The starting design is a 69-residue helical minibinder, modelled against ribosome-binding factor A from Rhodopseudomonas palustris.

Target sequence: MSRQHQKSSPPGGSTRSLRVGELIRHAVAEILAQGGVHDPVLESHLVTVPEVRMSPDLKLATIYVMPLGGRDEKLVIDALEHHKRFLRGEIAHRVNLKFAPELRFRIDERFAEAERIDKLLRSPAVQKDLEPNSDQD

Starting design: MDAKEMTPKDFLEIALFYLKQSKQFAKTNPKLGELYYIIAEQLIFVVRARFTEEEVKEVLEEIEEADKQ

Folding the sequences together gives this model.
């Protein structure tokens, strides 16, 4: 009679936004890996794309990037912004979107923060204080 | 080092480093582990886009032999 219910949740909200974001992340990563942008800054820097977050209405894609080694972050962002109309067209083509979102590029700050926290957890003094027993959550 | 001067070995060694970090953090910081895995995956994309399958296979065999001693 029924497959749980007619309307699976979420019907196009946050789950669709996450799926579209992942598709765009993969597309941007492929475009950059293939040298498709033809920009000297983007060709000389290994730029990774850890995450893409969609606005709820899917009209804006925030593309988080990390140049490996953390060098020349502003130059990389400026280069990506310079080519965003080309990237928008390539993304729409590869992801089969009816309406290509606007693109916004940001440096992914999570790696710097996580690395700093990891250094603290691995220091000898902090490591001793943070050594967990198996009962700790 | 300039990314366009990197060899398949350079990319694969960095990818393996990030995969090792991903595995190392899998329990203690799973979100960071996942991010490291994503970086490694993207480095492998670069390798597959820029080098022939034979070049990649030769380097992977060299790395595997080094791990066996």
């Amino acid at each position: 009679m029924s497959r749980q219910h007619q309307k699976s949740s979420p019907p196009g909200g946050s789950t669709r936004s996450l799926r579209v974001g992942e598709l765009i992340r993969h597309a941007v990563a492929e475009i950059l890996a293939q040298g498709g942008v033809h920009d000297p800054v983007l060709e000389s820097h290994l730029v990774t794309v850890p995450e893409v977050r969609m606005s709820p209405d899917l009209k804006l894609a925030t593309i988080y990037v990390m140049p490996l080694g953390g060098r020349d972050e502003k130059l990389v962002i400026d280069a990506l912004e310079h080519h965003k109309r080309f990237l928008r067209g390539e993304i729409a083509h590869r992801v089969n979107l009816k309406f290509a979102p606007e693109l916004r590029f940001r440096i992914d700050e999570r790696f710097a923060e996580a690395e700093r926290i990891d250094k603290l957890l691995r220091s000898p003094a902090v490591q001793k204080d943070l050594e967990p027993n198996s009962d700790q959550d | 080092m300039d990314a366009k001067e990197m060899t398949p070995k350079d990319f694969l060694e960095i990818a393996l480093f990030y995969l090792k970090q991903s595995k190392q953090f899998a329990k203690t910081n799973p979100k960071l582990g996942e991010l490291y895995y994503i970086i490694a995956e993207q480095l492998i994309f670069v390798v597959r886009a820029r080098f022939t399958e034979e070049e990649v296979k030769e380097v992977l065999e060299e790395i595997e032999e080094a791990d066996k001693q």

The binder's second helix supplies most of the interface. In its middle, Q42 rests against target A29, T48 and V49 and hydrogen-bonds to the V49 backbone. To one side, binder L35 and I39 cover a patch formed by target M66, R110 and F111; to the other, binder L43 and V46 meet target L46. The first helix reaches target L46 and L68, and the N-terminal loop runs alongside target S44.

Every structure and outcome here comes from computation rather than measurement. Each round applies replacements to the current lead, the best design so far.

## Round 1

If the binder undergoes L32->S and F45->L, its complex with the target is predicted to form about as readily. Both sit in the second helix. S32 trades a glancing contact with target F111 for a hydrogen bond to target D118, while L45 keeps target E30 and exchanges H26 for A29. The binder shifts without a clear gain, so the starting design remains the current lead.

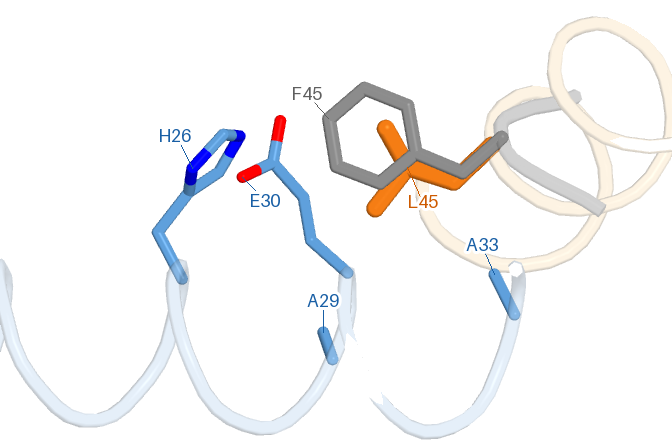
Binder F45->L near target H26, A29, E30 and A33, with the old side chain gray, the new one orange and target residues blue. In every panel, a dashed line is a polar contact in that particular model; the text follows the consensus of the predictions, so the two can differ.

## Round 2

With A3->L, Y18->M and Q42->G, the binder is predicted to underperform the current lead by a wide margin. No reliable placement emerges. Previously, loop residue A3 bonded to the target S44 backbone, Y18 touched target L68, and Q42 bonded to target V49. Glycine cannot supply that last side-chain bond, a plausible cost, though the three effects are not separated.

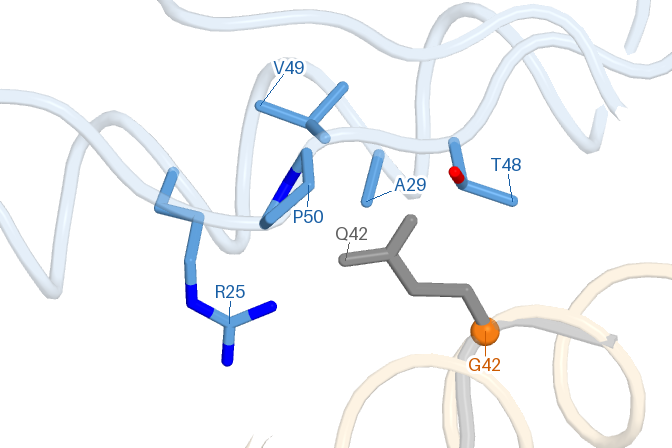
Binder Q42->G, overlaid on the earlier pose, near target A29, T48 and V49.

## Round 3

The D2->E, K31->H and E41->D variant is the weaker binder in the prediction, and its position is uncertain. In the current lead, D2 touches target S44, K31 has no steady partner, and E41 forms a salt bridge with target R25. Both acidic replacements keep their charge but change their reach, which may matter here.

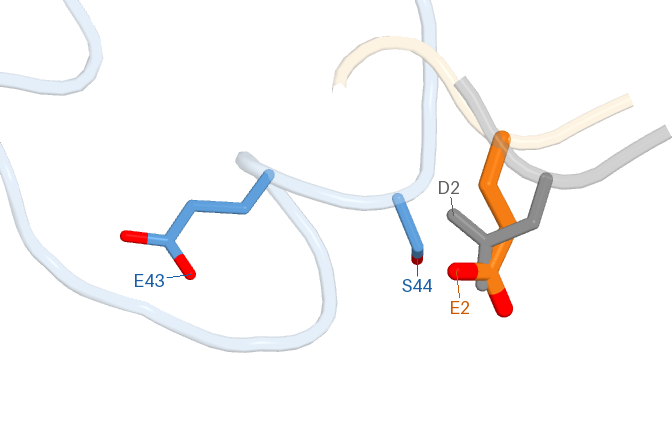
Binder D2->E beside target E43 and S44.

## Round 4

With F11->L and Q42->K introduced, predicted affinity falls sharply, leaving no dependable model of the complex. Leucine offers less surface than the first-helix F11 that lay against target L46. Lysine brings a charge to the spot where neutral Q42 met the target backbone. Either could contribute.

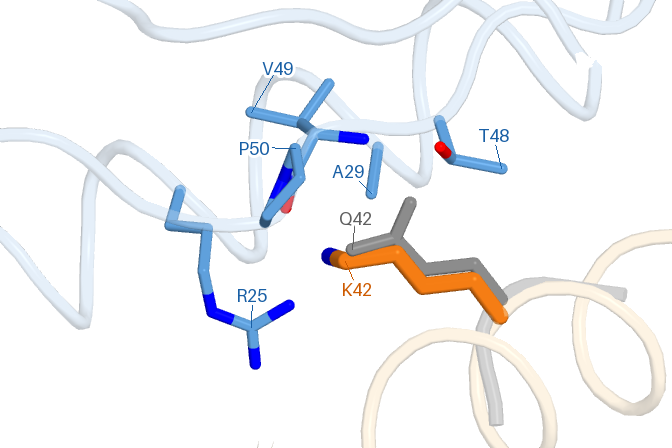
Binder Q42->K, overlaid on the earlier pose, near target R25, A29, T48 and V49.

## Round 5

D2->N, L32->F and I39->H are expected to leave the binder about equally potent at binding. N2 still touches target S44, and F32 only grazes target R110 and A114. H39 gives up target M66 but keeps F111, meets P50 and hydrogen-bonds to T48. The new polar contact may offset lost hydrophobic packing. The current lead is unchanged.

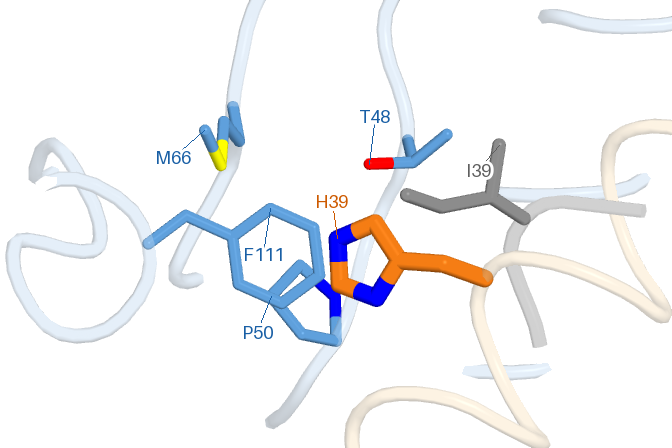
Binder I39->H among target T48, P50, M66 and F111.

## Round 6

After A3->Y and F25->R, the complex is predicted to form about as readily, and neither is kept. Binder position 25 has no steady contact before or after. Y3 hydrogen-bonds to the target A33 backbone, replacing alanine's bond to target S44. As the binder shifts, its Q42 switches backbone partners from target V49 to A29, and its F11 leaves target L46. Gains and losses appear to cancel.

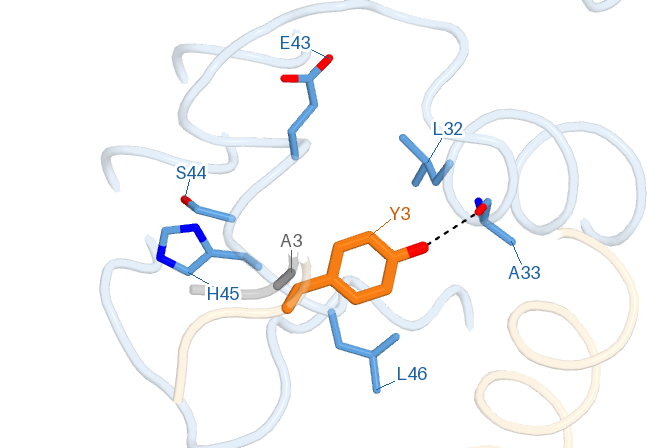
Binder A3->Y near target A33, E43, S44 and L46.

## Round 7

Carrying A3->R and F25->L, the binder is predicted to underperform the current lead and cannot be placed with confidence. F25 had no steady partner, so suspicion falls on the long, charged arginine where A3 nestled against target S44, H45 and L46. Size alone is an unlikely explanation, since tyrosine was accommodated.

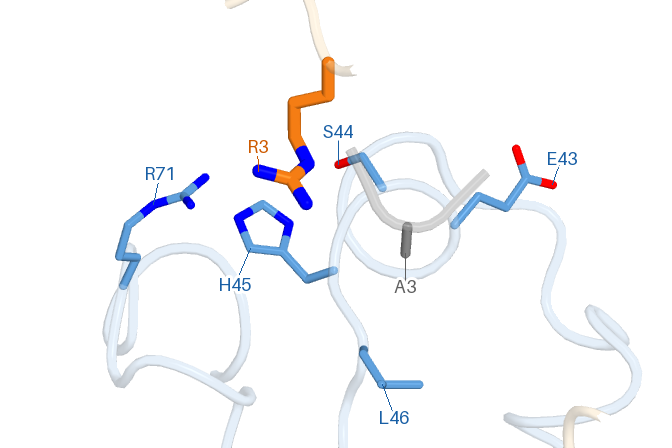
Binder A3->R, overlaid on the earlier pose, near target S44, H45, L46 and R71.

## Round 8

The F45->E variant is computed to be neither stronger nor weaker than the current lead, and is set aside. The ring that lay against target H26 and E30 gives way to a negative charge near E30, and the binder shifts. Tolerance of such an unpromising pairing suggests that the ring contributes little.

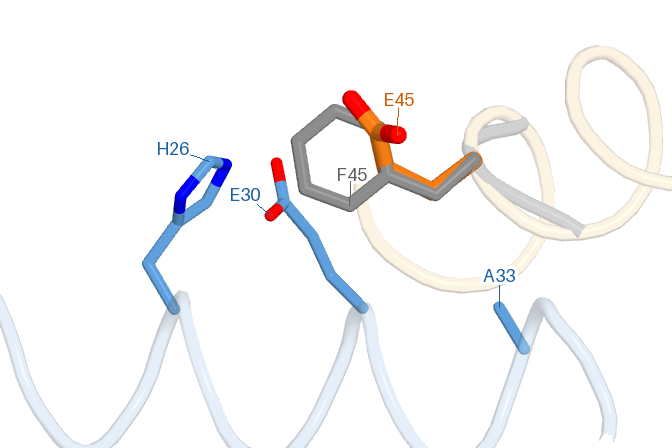
Binder F45->E near target H26, E30 and A33, with the old binder overlaid on the new pose.

## Round 9

With V46->L introduced into the binder, predicted affinity falls and the binding arrangement becomes uncertain. This second-helix valine sat against target A33 and L46. Leucine is also hydrophobic but longer and differently branched, so the site probably selects for shape as well as greasiness.

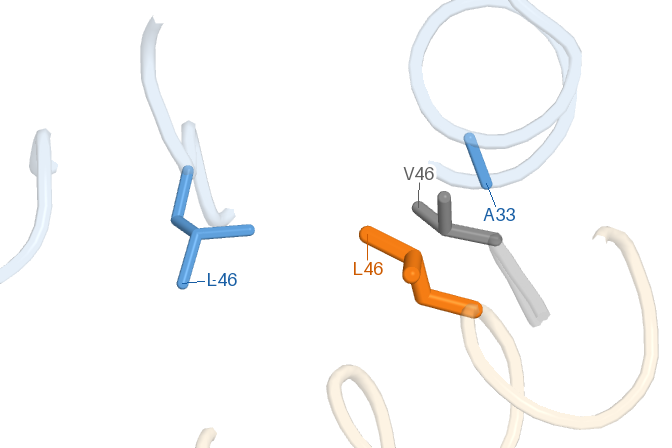
Binder V46->L beside target A33 and L46.

## Round 10

Q42->K alone is expected to render the binder far less potent at binding. No trustworthy pose results, so this replacement is damaging even without the F11 change of round 4. Glutamine's neutral amide fitted against target A29, T48 and V49 while bonding to the backbone; lysine probably cannot match that geometry and is costly to shield from water.

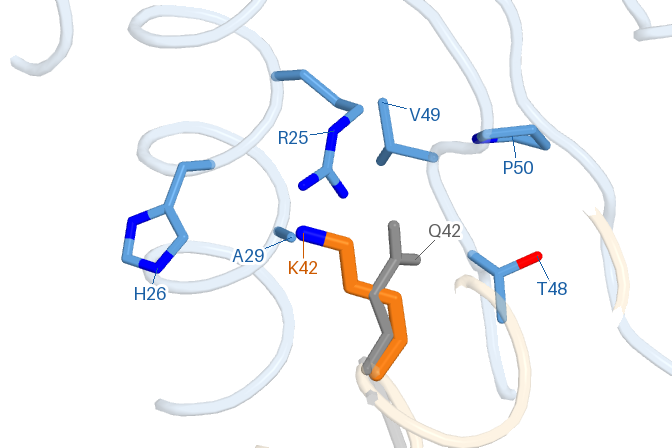
Binder Q42->K, overlaid on the earlier pose, near target H26, A29, T48 and V49.

## Round 11

If the binder takes F25->Y, F45->E and E58->K, the complex is predicted to form about as readily. Binder positions 25 and 58, in the first and third helices, make no lasting target contact, and E45 again lies near the like charge of target E30. The result echoes round 8, and the current lead stands.

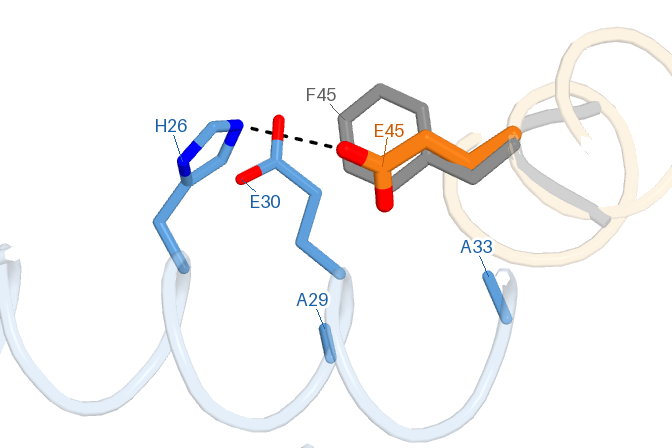
Binder F45->E near target H26, A29, E30 and A33, with the old binder overlaid on the new pose.

## Round 12

With A3->S, F25->V and I38->F, the binder underperforms the current lead in the prediction and has no well-defined placement. Second-helix I38 only brushed target R25, V49 and P50, but light contact need not mean room for a ring. Serine may also disturb the loop's fit near target S44, so the cause stays open.

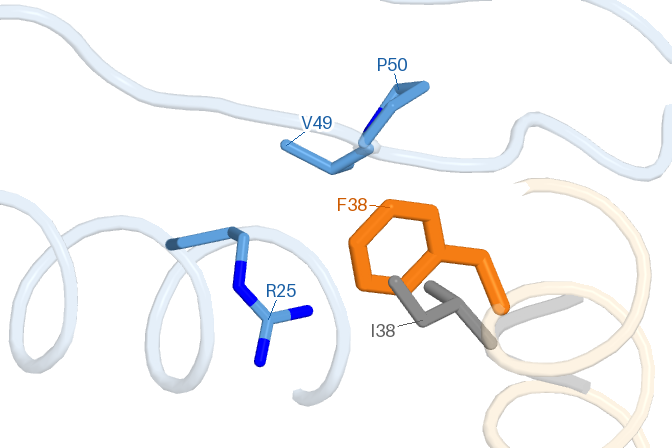
Binder I38->F near target R25, V49 and P50.

## Round 13

The L32->M variant is predicted to be a far stronger binder and becomes the current lead. Where leucine only grazed target F111, methionine settles against both R110 and F111. Its flexible, unbranched chain may reach this loop in a way that the serine and phenylalanine tried earlier do not.

The binder also shifts. Its Y18 gains a hydrogen bond to target E113 and contact with I117, and its I39 meets target P50, while binder Q42 and F45 lose target T48 and H26, respectively. Some of the benefit may therefore arise away from the replaced residue.

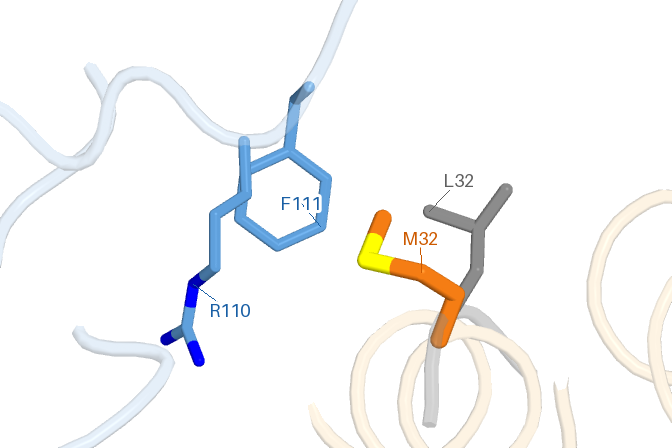
Binder L32->M beside target R110 and F111, with the old binder overlaid on the new pose.

## Round 14

With E13->D and Y36->H introduced, predicted affinity rises, and both join M32 in the current lead. In the first helix, D13 drops a faint contact with target Q127. In the second, H36 stays against target F111 but loses tyrosine's contact and hydrogen bond with target E113. Binder Y18 loses its bond to E113 too. These contacts do not explain the gain.

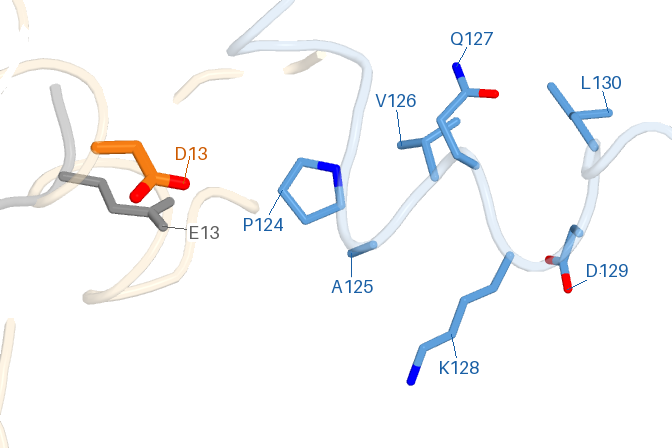
Binder E13->D near target P124 through L130, including Q127.

## Round 15

D10->M and Q42->Y are expected to make the binder far less potent at binding. First-helix M10 merely skims target L121. Y42 lies against target A33, L46, V47 and T48, without the bond to V49. The binder moves, and its K31 loses a salt bridge to target E51. Aromatic packing seems a poor substitute for glutamine's backbone bond, though this round does not isolate it.

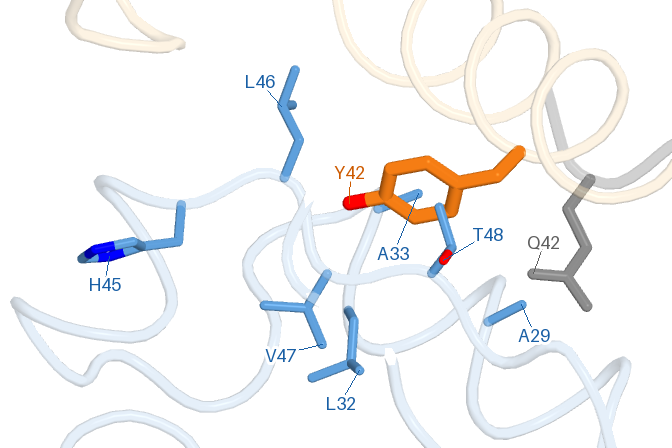
Binder Q42->Y near target A29, A33, L46, V47 and T48.

## Round 16

After A3->L, I14->G and F45->R, the complex is predicted to form less readily. R45 makes a salt bridge with target E30 but also approaches the positive target R25. L3 lacks the backbone bond to target S44, and G14 gives up isoleucine's contacts with target L68 and L121. In the shifted pose, binder F11 and F17 lose packing too, so a loosened first helix may outweigh the new charge pair.

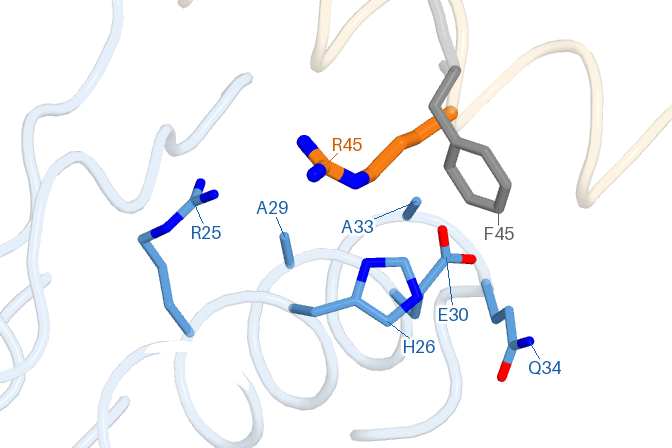
Binder F45->R near target R25, A29 and E30.

## Round 17

Carrying K4->R, Q21->K and F45->E, the binder is predicted to outperform the current lead, and all three are kept. Loop residue R4 retains target E43 and adds S44, while position 21 still has no steady partner. E45 only brushes target H26, E30 and A33, and binder A49 picks up target Q34, which F45 had touched. F45->E was neutral on the starting design, making the loop contact a tempting explanation, but no single replacement can take the credit.

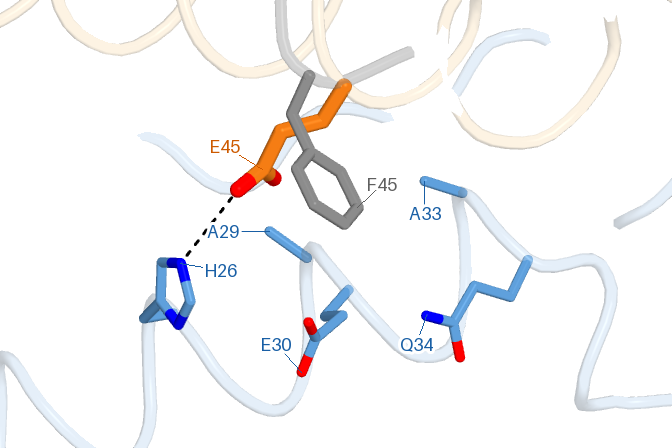
Binder F45->E near target H26, E30, A33 and Q34.

## Round 18

The D2->I, I14->Q and A49->I variant is modelled as the weaker binder. I49 adds target A33, and binder K21 gains salt bridges to target E115 and D118, although it also nears R122. Meanwhile, binder positions 2, 3 and 4 stop packing against target S44, and binder M1 and position 14 leave target L121. Those losses plausibly outweigh the additions.

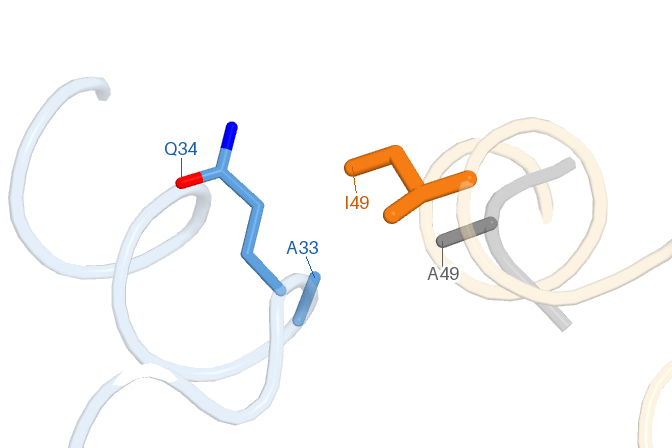
Binder A49->I beside target A33 and Q34.

## Round 19

With D10->L and F11->D introduced, predicted affinity falls steeply. L10 gains contact with target L120 and L121, but D11 hardly reaches target L46, which the phenylalanine had covered. The binder shifts, and its A3 loses the backbone bond to target S44. Putting a short, charged side chain against a hydrophobic surface is the likelier cause, though the two replacements are tested together.

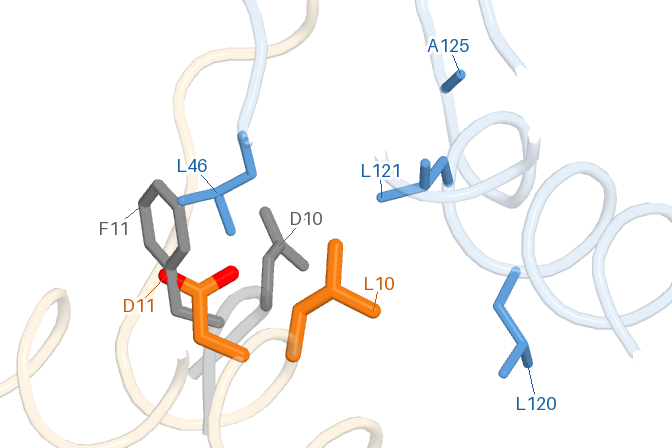
Binder D10->L and F11->D near target L46, L120, L121 and A125.

## What the target favors

The best design is the lead from round 17, predicted to bind far better than the start. It carries K4->R, E13->D, Q21->K, L32->M, Y36->H and F45->E.

Final design: MDAREMTPKDFLDIALFYLKKSKQFAKTNPKMGELHYIIAEQLIEVVRARFTEEEVKEVLEEIEEADKQ

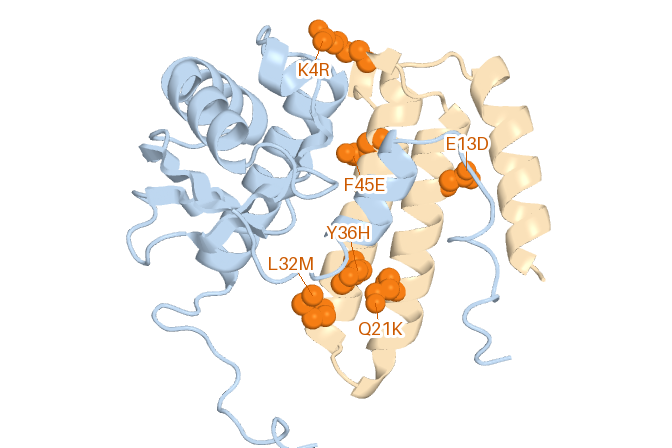
The final complex, with the target pale blue, the binder pale orange and side chains that differ from the start as orange spheres.

The predictions favor glutamine at binder position 42, bonded to the target V49 backbone and flanked by well-fitted hydrophobic residues. On one side, binder M32, L35 and I39 gather around target F111, with methionine at 32 the only replacement shown to help by itself. Binder H36 joins them and, in the final model, hydrogen-bonds to target E113, while binder K31 pairs with target E51. On the other side, binder F11, L43 and a compact V46 cover target L46.

They also favor a nonpolar first-helix face, with binder I14 against target L121 and aromatic F17 and Y18 against target I117, and an N-terminal loop in which A3 holds the target S44 backbone. Binder position 45 is comparatively tolerant.

The predictions argue against replacing binder Q42, lengthening V46 to leucine or, on the evidence of combined replacements, stripping the hydrophobic side chains from positions 11 and 14. New salt bridges at the edge of the interface do not appear to repay the loss of that packing.